The surface covered by the binder was a broad, largely acidic face of a YecA family protein from Pseudomonadota, where aspartates and glutamates lay among methionines and leucines. The binder, a 70-residue miniprotein, met it with its N-terminal region, third helix and C-terminal loop. All structures and binding effects described here were computed, not measured.

Target sequence: MPKQESFEEEEVTPALSEEEMDELDSFLMSDATTNEVMLLDCLDGFLTALASGPAMPKPEVWMPRIWGPTTADTPAFASDAQAARITDLLTRHLNAIVWSLQQDAEHFEPVFDLQVYEGDEHEYMDGEMWAHGFMTGIDMQRDKWKALFESRHGPVALRPIYLLGAAEITEAEEALVQTPAQREELSRQIPASIGWVYKFWAPQRRAADSARGKTADNETQKISRNAPCPCGSGRKYKKCCGATRVED

Starting binder, the initial running best: MIYQIAKLRQELLLKQLFKYKDDISEEDFNNFYEMLIEGRAPLSLFYKMIKTFRRIRYKKGVFKMIWQAK

This is the structural model for those sequences.
């Protein structure tokens, strides 16, 4: 199986380092972004929905959504170099998620918040914003996700993510997410939900790969030089983030 | 979309809001307070408050997340 070994090494620039994750997190938390931005856990959930779903949108479609629903949410980047750097970190984080799901979807490790409450020594895992990000990713491709919601087991498999992250749930459902312990329990179930969702769409991903003729593709995102820049500027990538990239 | 805020969560968030009062603009504080007292709000306003609290905790060096994507 000669092709299995020789070229996958280029695709194994996987998880961001701890320092790179901190750099991205710091940018999202900074005054460069509006209050509409997806913070790191929400962002991780959003990208996971794209990576586990039926089709991967192009970067010029998904990346601006991270900033917010409108172009008014485009970050106040300190320089073109910073814009190129942040674009690179986002793209590489998505690629790391894709790679992780391909290796072992059942052991995928989401990025969750950690909540501490006065008088309670336990540090609660809280996937609520992660789940909100995931549901936002579904909403970007609502028509394509319809088959999952109409399937026999899809709604049940998504239930932990739905309860934590959907905009509207029933009053009875709200009772299931009131306490930190309830939210932590649902958060612990999210990796199983991701595994199920990833397997559900696997035939469509395999069919798409076969139709594109084998080298498709790695699911690594690459930005076309002539495409609109995914930073949201409206310029071509080669004339925006692609013109002043910092060397890796 | 209108988010219904659970009673226990409402109480916890009110404590945090007052804890961070000096770090929040008067306008944002009033909006967050009214939302928490009413127990219902647009989901976007609720997430704005959560993000505001995280930014404050982050600047004070007490923010922590579970990094599982390593």

In the presence of R54Y, predicted binding appeared greatly diminished. Arg54, in the binder's third helix, had formed salt bridges with target Asp41 and Asp113 while resting against Met29 and Leu39. The candidate could not be placed reliably, but a neutral tyrosine would presumably forfeit both bridges.

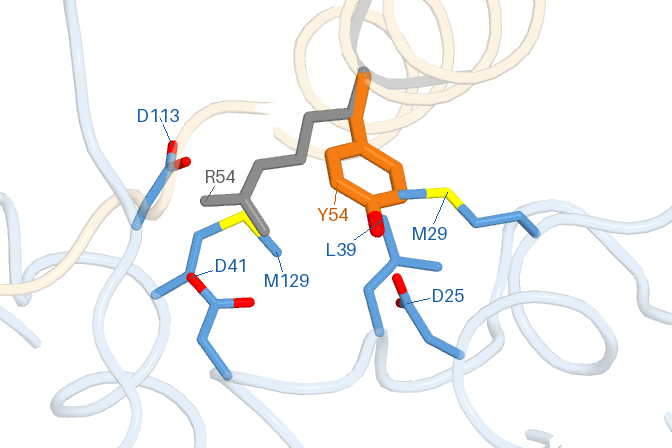
R54Y laid onto the earlier pose, with the old side chain gray, the new one orange, and target residues, including Asp41 and Asp113, blue. These views use one predicted model apiece and draw its polar contacts as dashes; the text counts only contacts that most of the models share.

The R54K mutant was expected to bind less avidly than the running best. Its pose was also uncertain. Since lysine kept the charge, spanning the two target aspartates probably depended on arginine's longer reach and broad guanidinium group.

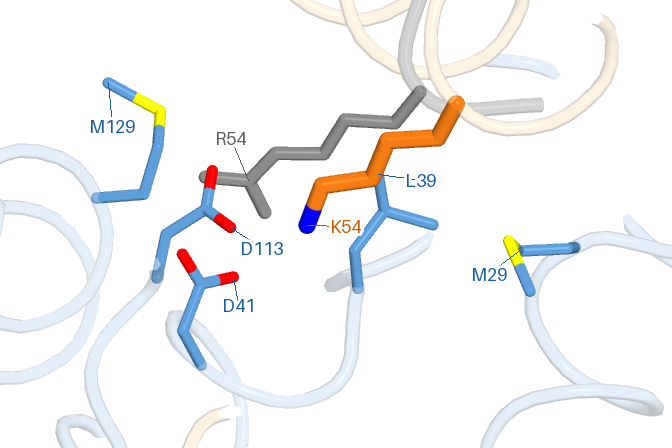
R54K beside target Leu39, Asp41 and Asp113.

When A6K was assessed, the binder underperformed the running best in the prediction. Ala6, in a binder loop, had lain against target Gln178. No dependable pose emerged to show what lysine did there.

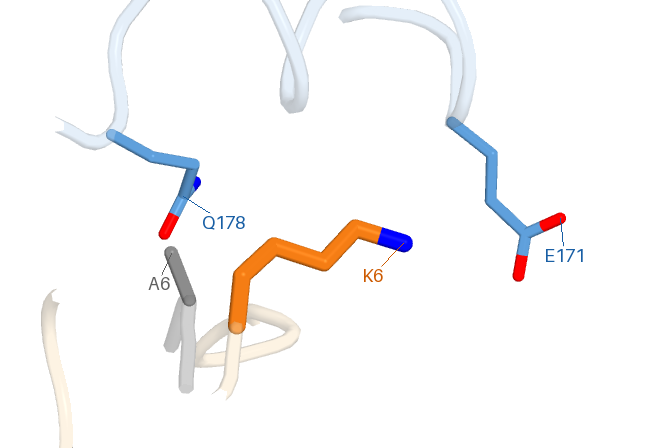
A6K with target Glu171 and Gln178.

With A6Q in place, the modelled target was engaged worse than by the running best. Glutamine kept the contact with target Gln178 and added a hydrogen bond to Glu174, but binder Lys51 lost its bonds to the target backbone at Asn35 and Glu36. That distant loss may have outweighed the local gain.

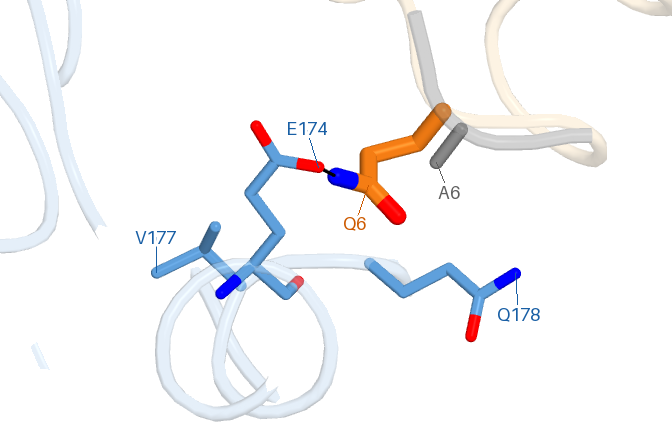
A6Q near target Glu174, Val177 and Gln178.

Per the model, binding after Y3H moved neither up nor down appreciably. Tyr3, in the binder's first strand, had only grazed target Glu128, and histidine found no lasting partner, so little seemed to be at stake.

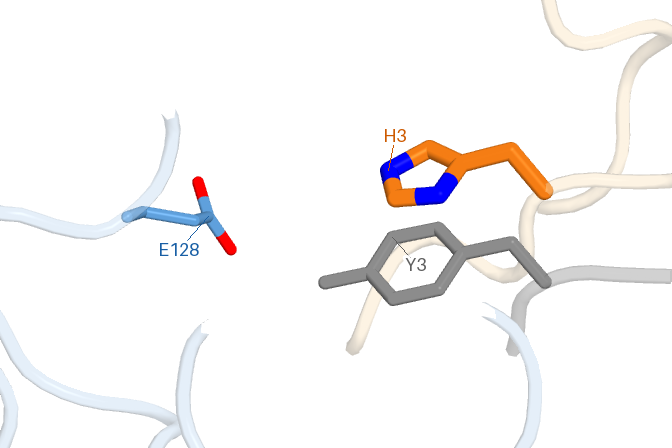
Y3H with target Glu128.

In the presence of M65K, computed binding appeared essentially unaffected. Met65, in the binder's C-terminal loop, had leaned on target Asp41 and Asp113; lysine instead paired with Asp22. Neighbouring binder Ile66 lost its backbone hydrogen bond with target Phe112, perhaps offsetting the new salt bridge.

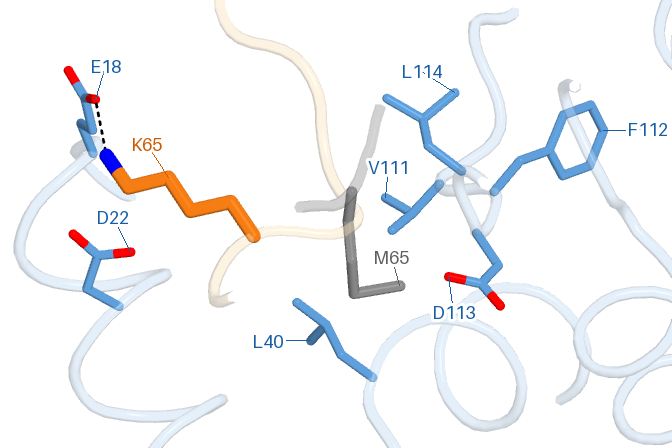
M65K among target Asp22, Phe112 and Asp113.

The Y58K mutant was predicted to bind far more avidly, and became the running best. Tyr58, in the binder's third helix, had hydrogen-bonded to target Ser26 and touched Met29. Lysine preserved both interactions and added salt bridges to Asp22 and Asp25. Supplying a countercharge to this acidic helix was the likely benefit, although contacts also shifted elsewhere.

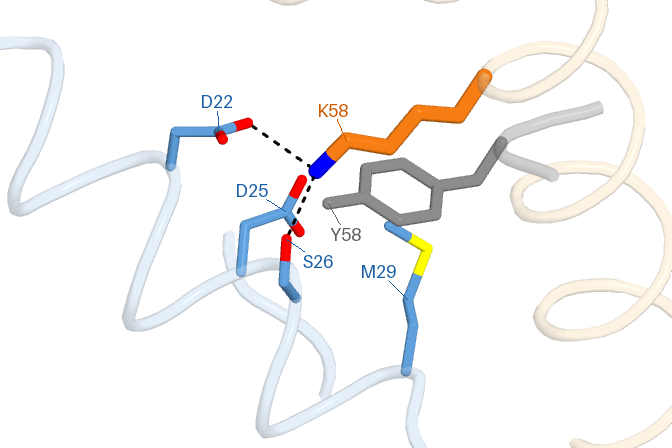
Y58K facing target Asp22, Asp25, Ser26 and Met29.

Assessed with R9D, the modelled binder fell far short of the running best. Arg9, in the binder's first helix, had bridged to target Glu128 despite lying near the like-charged Arg183. Aspartate paired with Arg183 and hydrogen-bonded to target Tyr117, but gave up Glu128, and several other contacts lapsed. Bringing another negative charge to an acidic surface may have added to the cost.

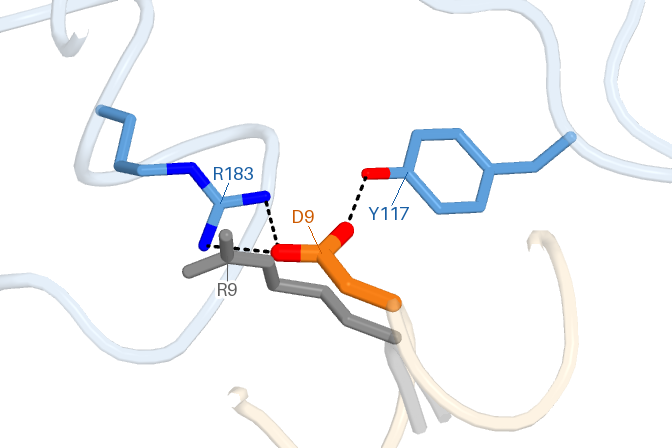
R9D with target Tyr117 and Arg183, the old binder laid onto the new pose.

With L12I in place, predicted engagement was about as good as for the running best. Either isomer at this first-helix position nestled against target Tyr117 and Pro180, suggesting that the patch tolerated different branching.

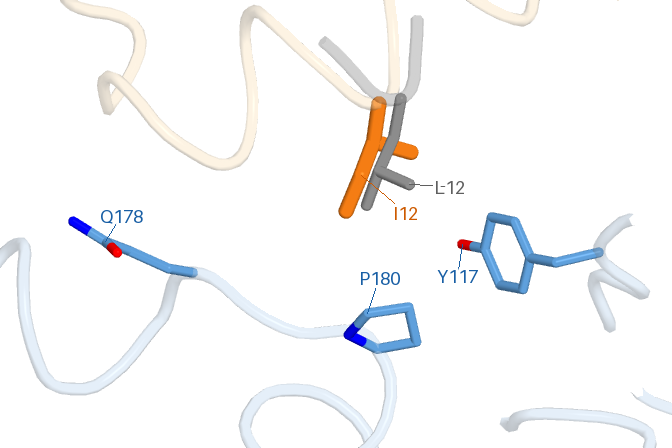
L12I against target Tyr117 and Pro180.

Per the model, binding after K51R stayed roughly level. Lys51, in the binder's third helix, had hydrogen-bonded to target Thr33 and to the backbone at Ser30 and Thr33. Arginine kept much of this arrangement, exchanging the Thr33 backbone for that of Thr34. Either cationic donor apparently suited this target loop.

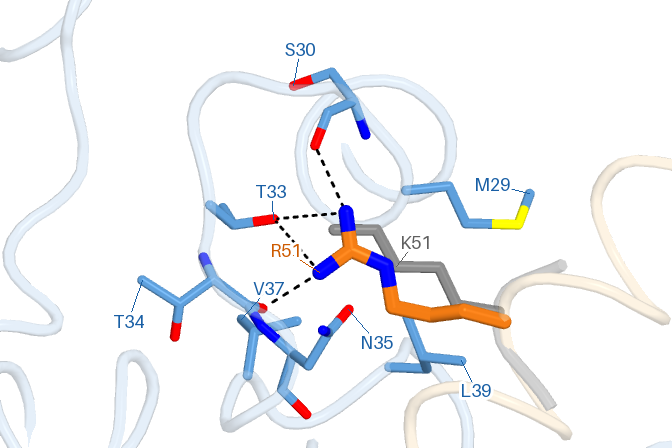
K51R beside target Ser30, Thr33 and Thr34.

In the presence of K51F, predicted binding appeared sharply diminished. No trustworthy pose was obtained. Phenylalanine could not donate lysine's hydrogen bonds, and hydrophobic contact with target Met29 and Leu39 was probably insufficient alone.

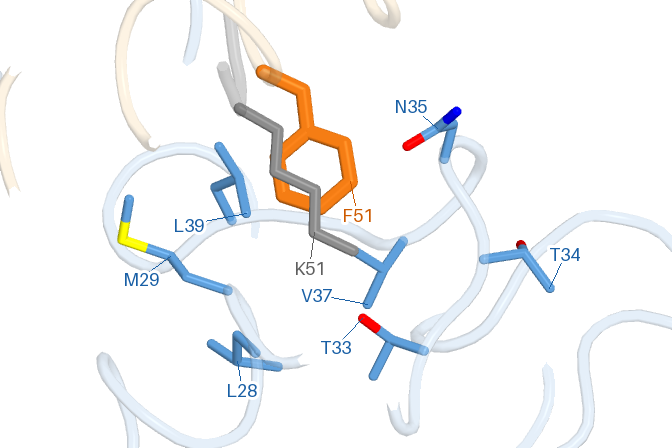
K51F near target Met29, Thr33 and Leu39.

The L8R mutant was expected to bind much as the running best did. In the binder's first helix, arginine lost leucine's contact with target Thr179 but still touched Gln178 and hydrogen-bonded to it. That bond came from the binder's backbone, which may explain the tolerance.

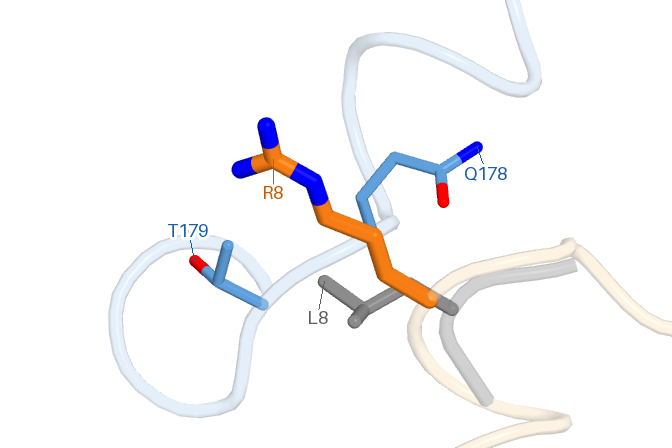
L8R with target Gln178 and Thr179.

When K58R was assessed, the binder was predicted to underperform the running best. Arginine retained lysine's contacts with target Asp22, Asp25, Ser26 and Met29, so these did not explain the decline. Binder Arg57, however, lost its hold on target Asp113 and Leu114, possibly to accommodate its bulkier neighbour.

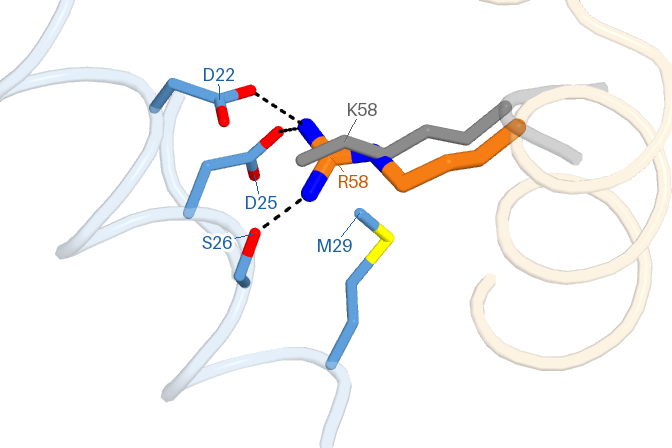
K58R facing target Asp22, Asp25, Ser26 and Met29.

With R57V in place, the modelled target was engaged far worse than by the running best. Arg57, in the binder's third helix, had made a salt bridge with target Asp113 and a hydrogen bond to the Leu114 backbone. Short, nonpolar valine made no persistent contact. Binder Lys64 also lost its backbone pairing with Leu114, hinting that the arginine helped seat the C-terminal loop.

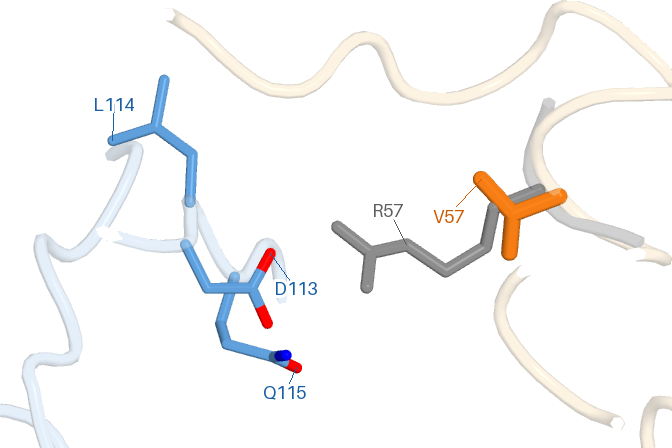
R57V beside target Asp113, Leu114 and Gln115.

Per the model, binding after I66T moved upward, and the change joined Y58K in the running best. Ile66, in the binder's C-terminal loop, had paired backbone to backbone with target Phe112 and rested on Phe112, Leu114 and Met125. Threonine, similarly branched, kept all of this and added hydrogen bonds to the backbone of Pro110 and Phe112. Its hydroxyl probably supplied the gain.

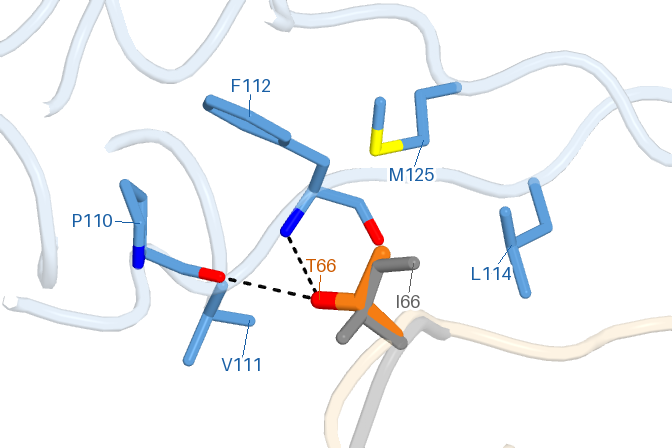
I66T among target Pro110, Phe112, Leu114 and Met125.

In the presence of R9Q and F46Y together, predicted binding appeared enhanced, and both were carried forward. Binder Gln9 surrendered the salt bridge to target Glu128 but still touched Arg183, now without a like charge. In the binder's third helix, Tyr46 hydrogen-bonded to Glu128, which Phe46 had scarcely reached. The pair may have relieved repulsion while keeping Glu128 partnered, though neither change could be credited alone.

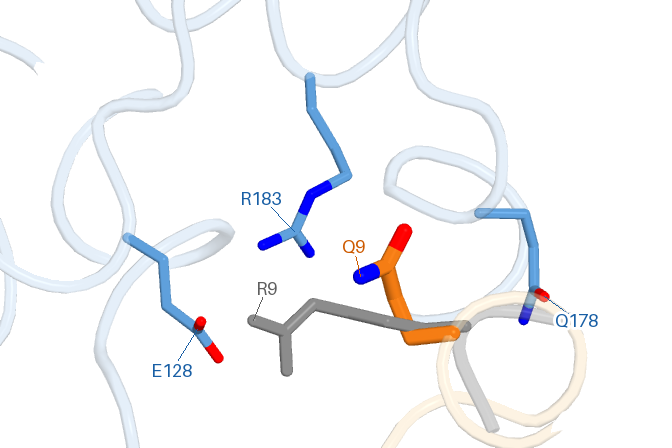
R9Q with target Glu128, Gln178 and Arg183.

The best candidate overall carried R9Q, F46Y, Y58K and I66T. It was predicted to bind far better than the starting design, through a confidently modelled interface.

Final binder: MIYQIAKLQQELLLKQLFKYKDDISEEDFNNFYEMLIEGRAPLSLYYKMIKTFRRIRKKKGVFKMTWQAK

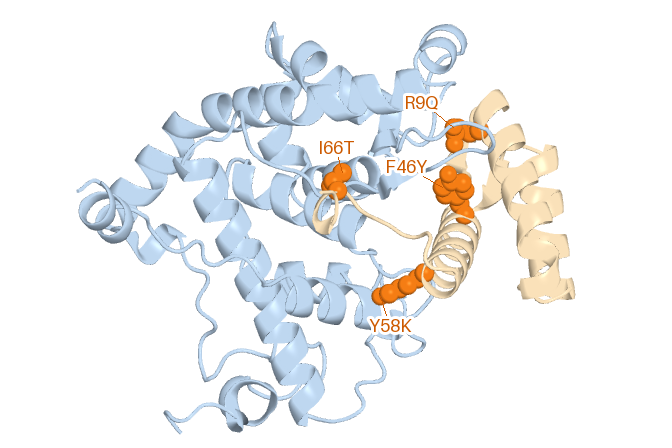
The whole final complex, with the target pale blue, the binder pale orange, and side chains differing from the start as orange spheres.

The predictions favored a third helix with positive side chains matched to particular target sites: Arg54 for Asp41 and Asp113, Arg57 for Asp113, Lys58 for Asp22 and Asp25, and lysine or arginine at position 51 for the loop around Thr33. Elsewhere on the binder, they favored threonine at 66, combining packing with hydrogen bonding, and neutral Gln9 together with the donor Tyr46. Positions 3, 8, 12 and 65 tolerated the changes tried without benefiting.

They disfavored aromatic replacements for the cations at binder positions 51, 54 and 58, valine at 57, aspartate at 9, and lysine or glutamine in place of the small Ala6. Positive charge alone did not suffice on this acidic surface: arginine was preferred at 54, whereas lysine was preferred one helical turn away at 58.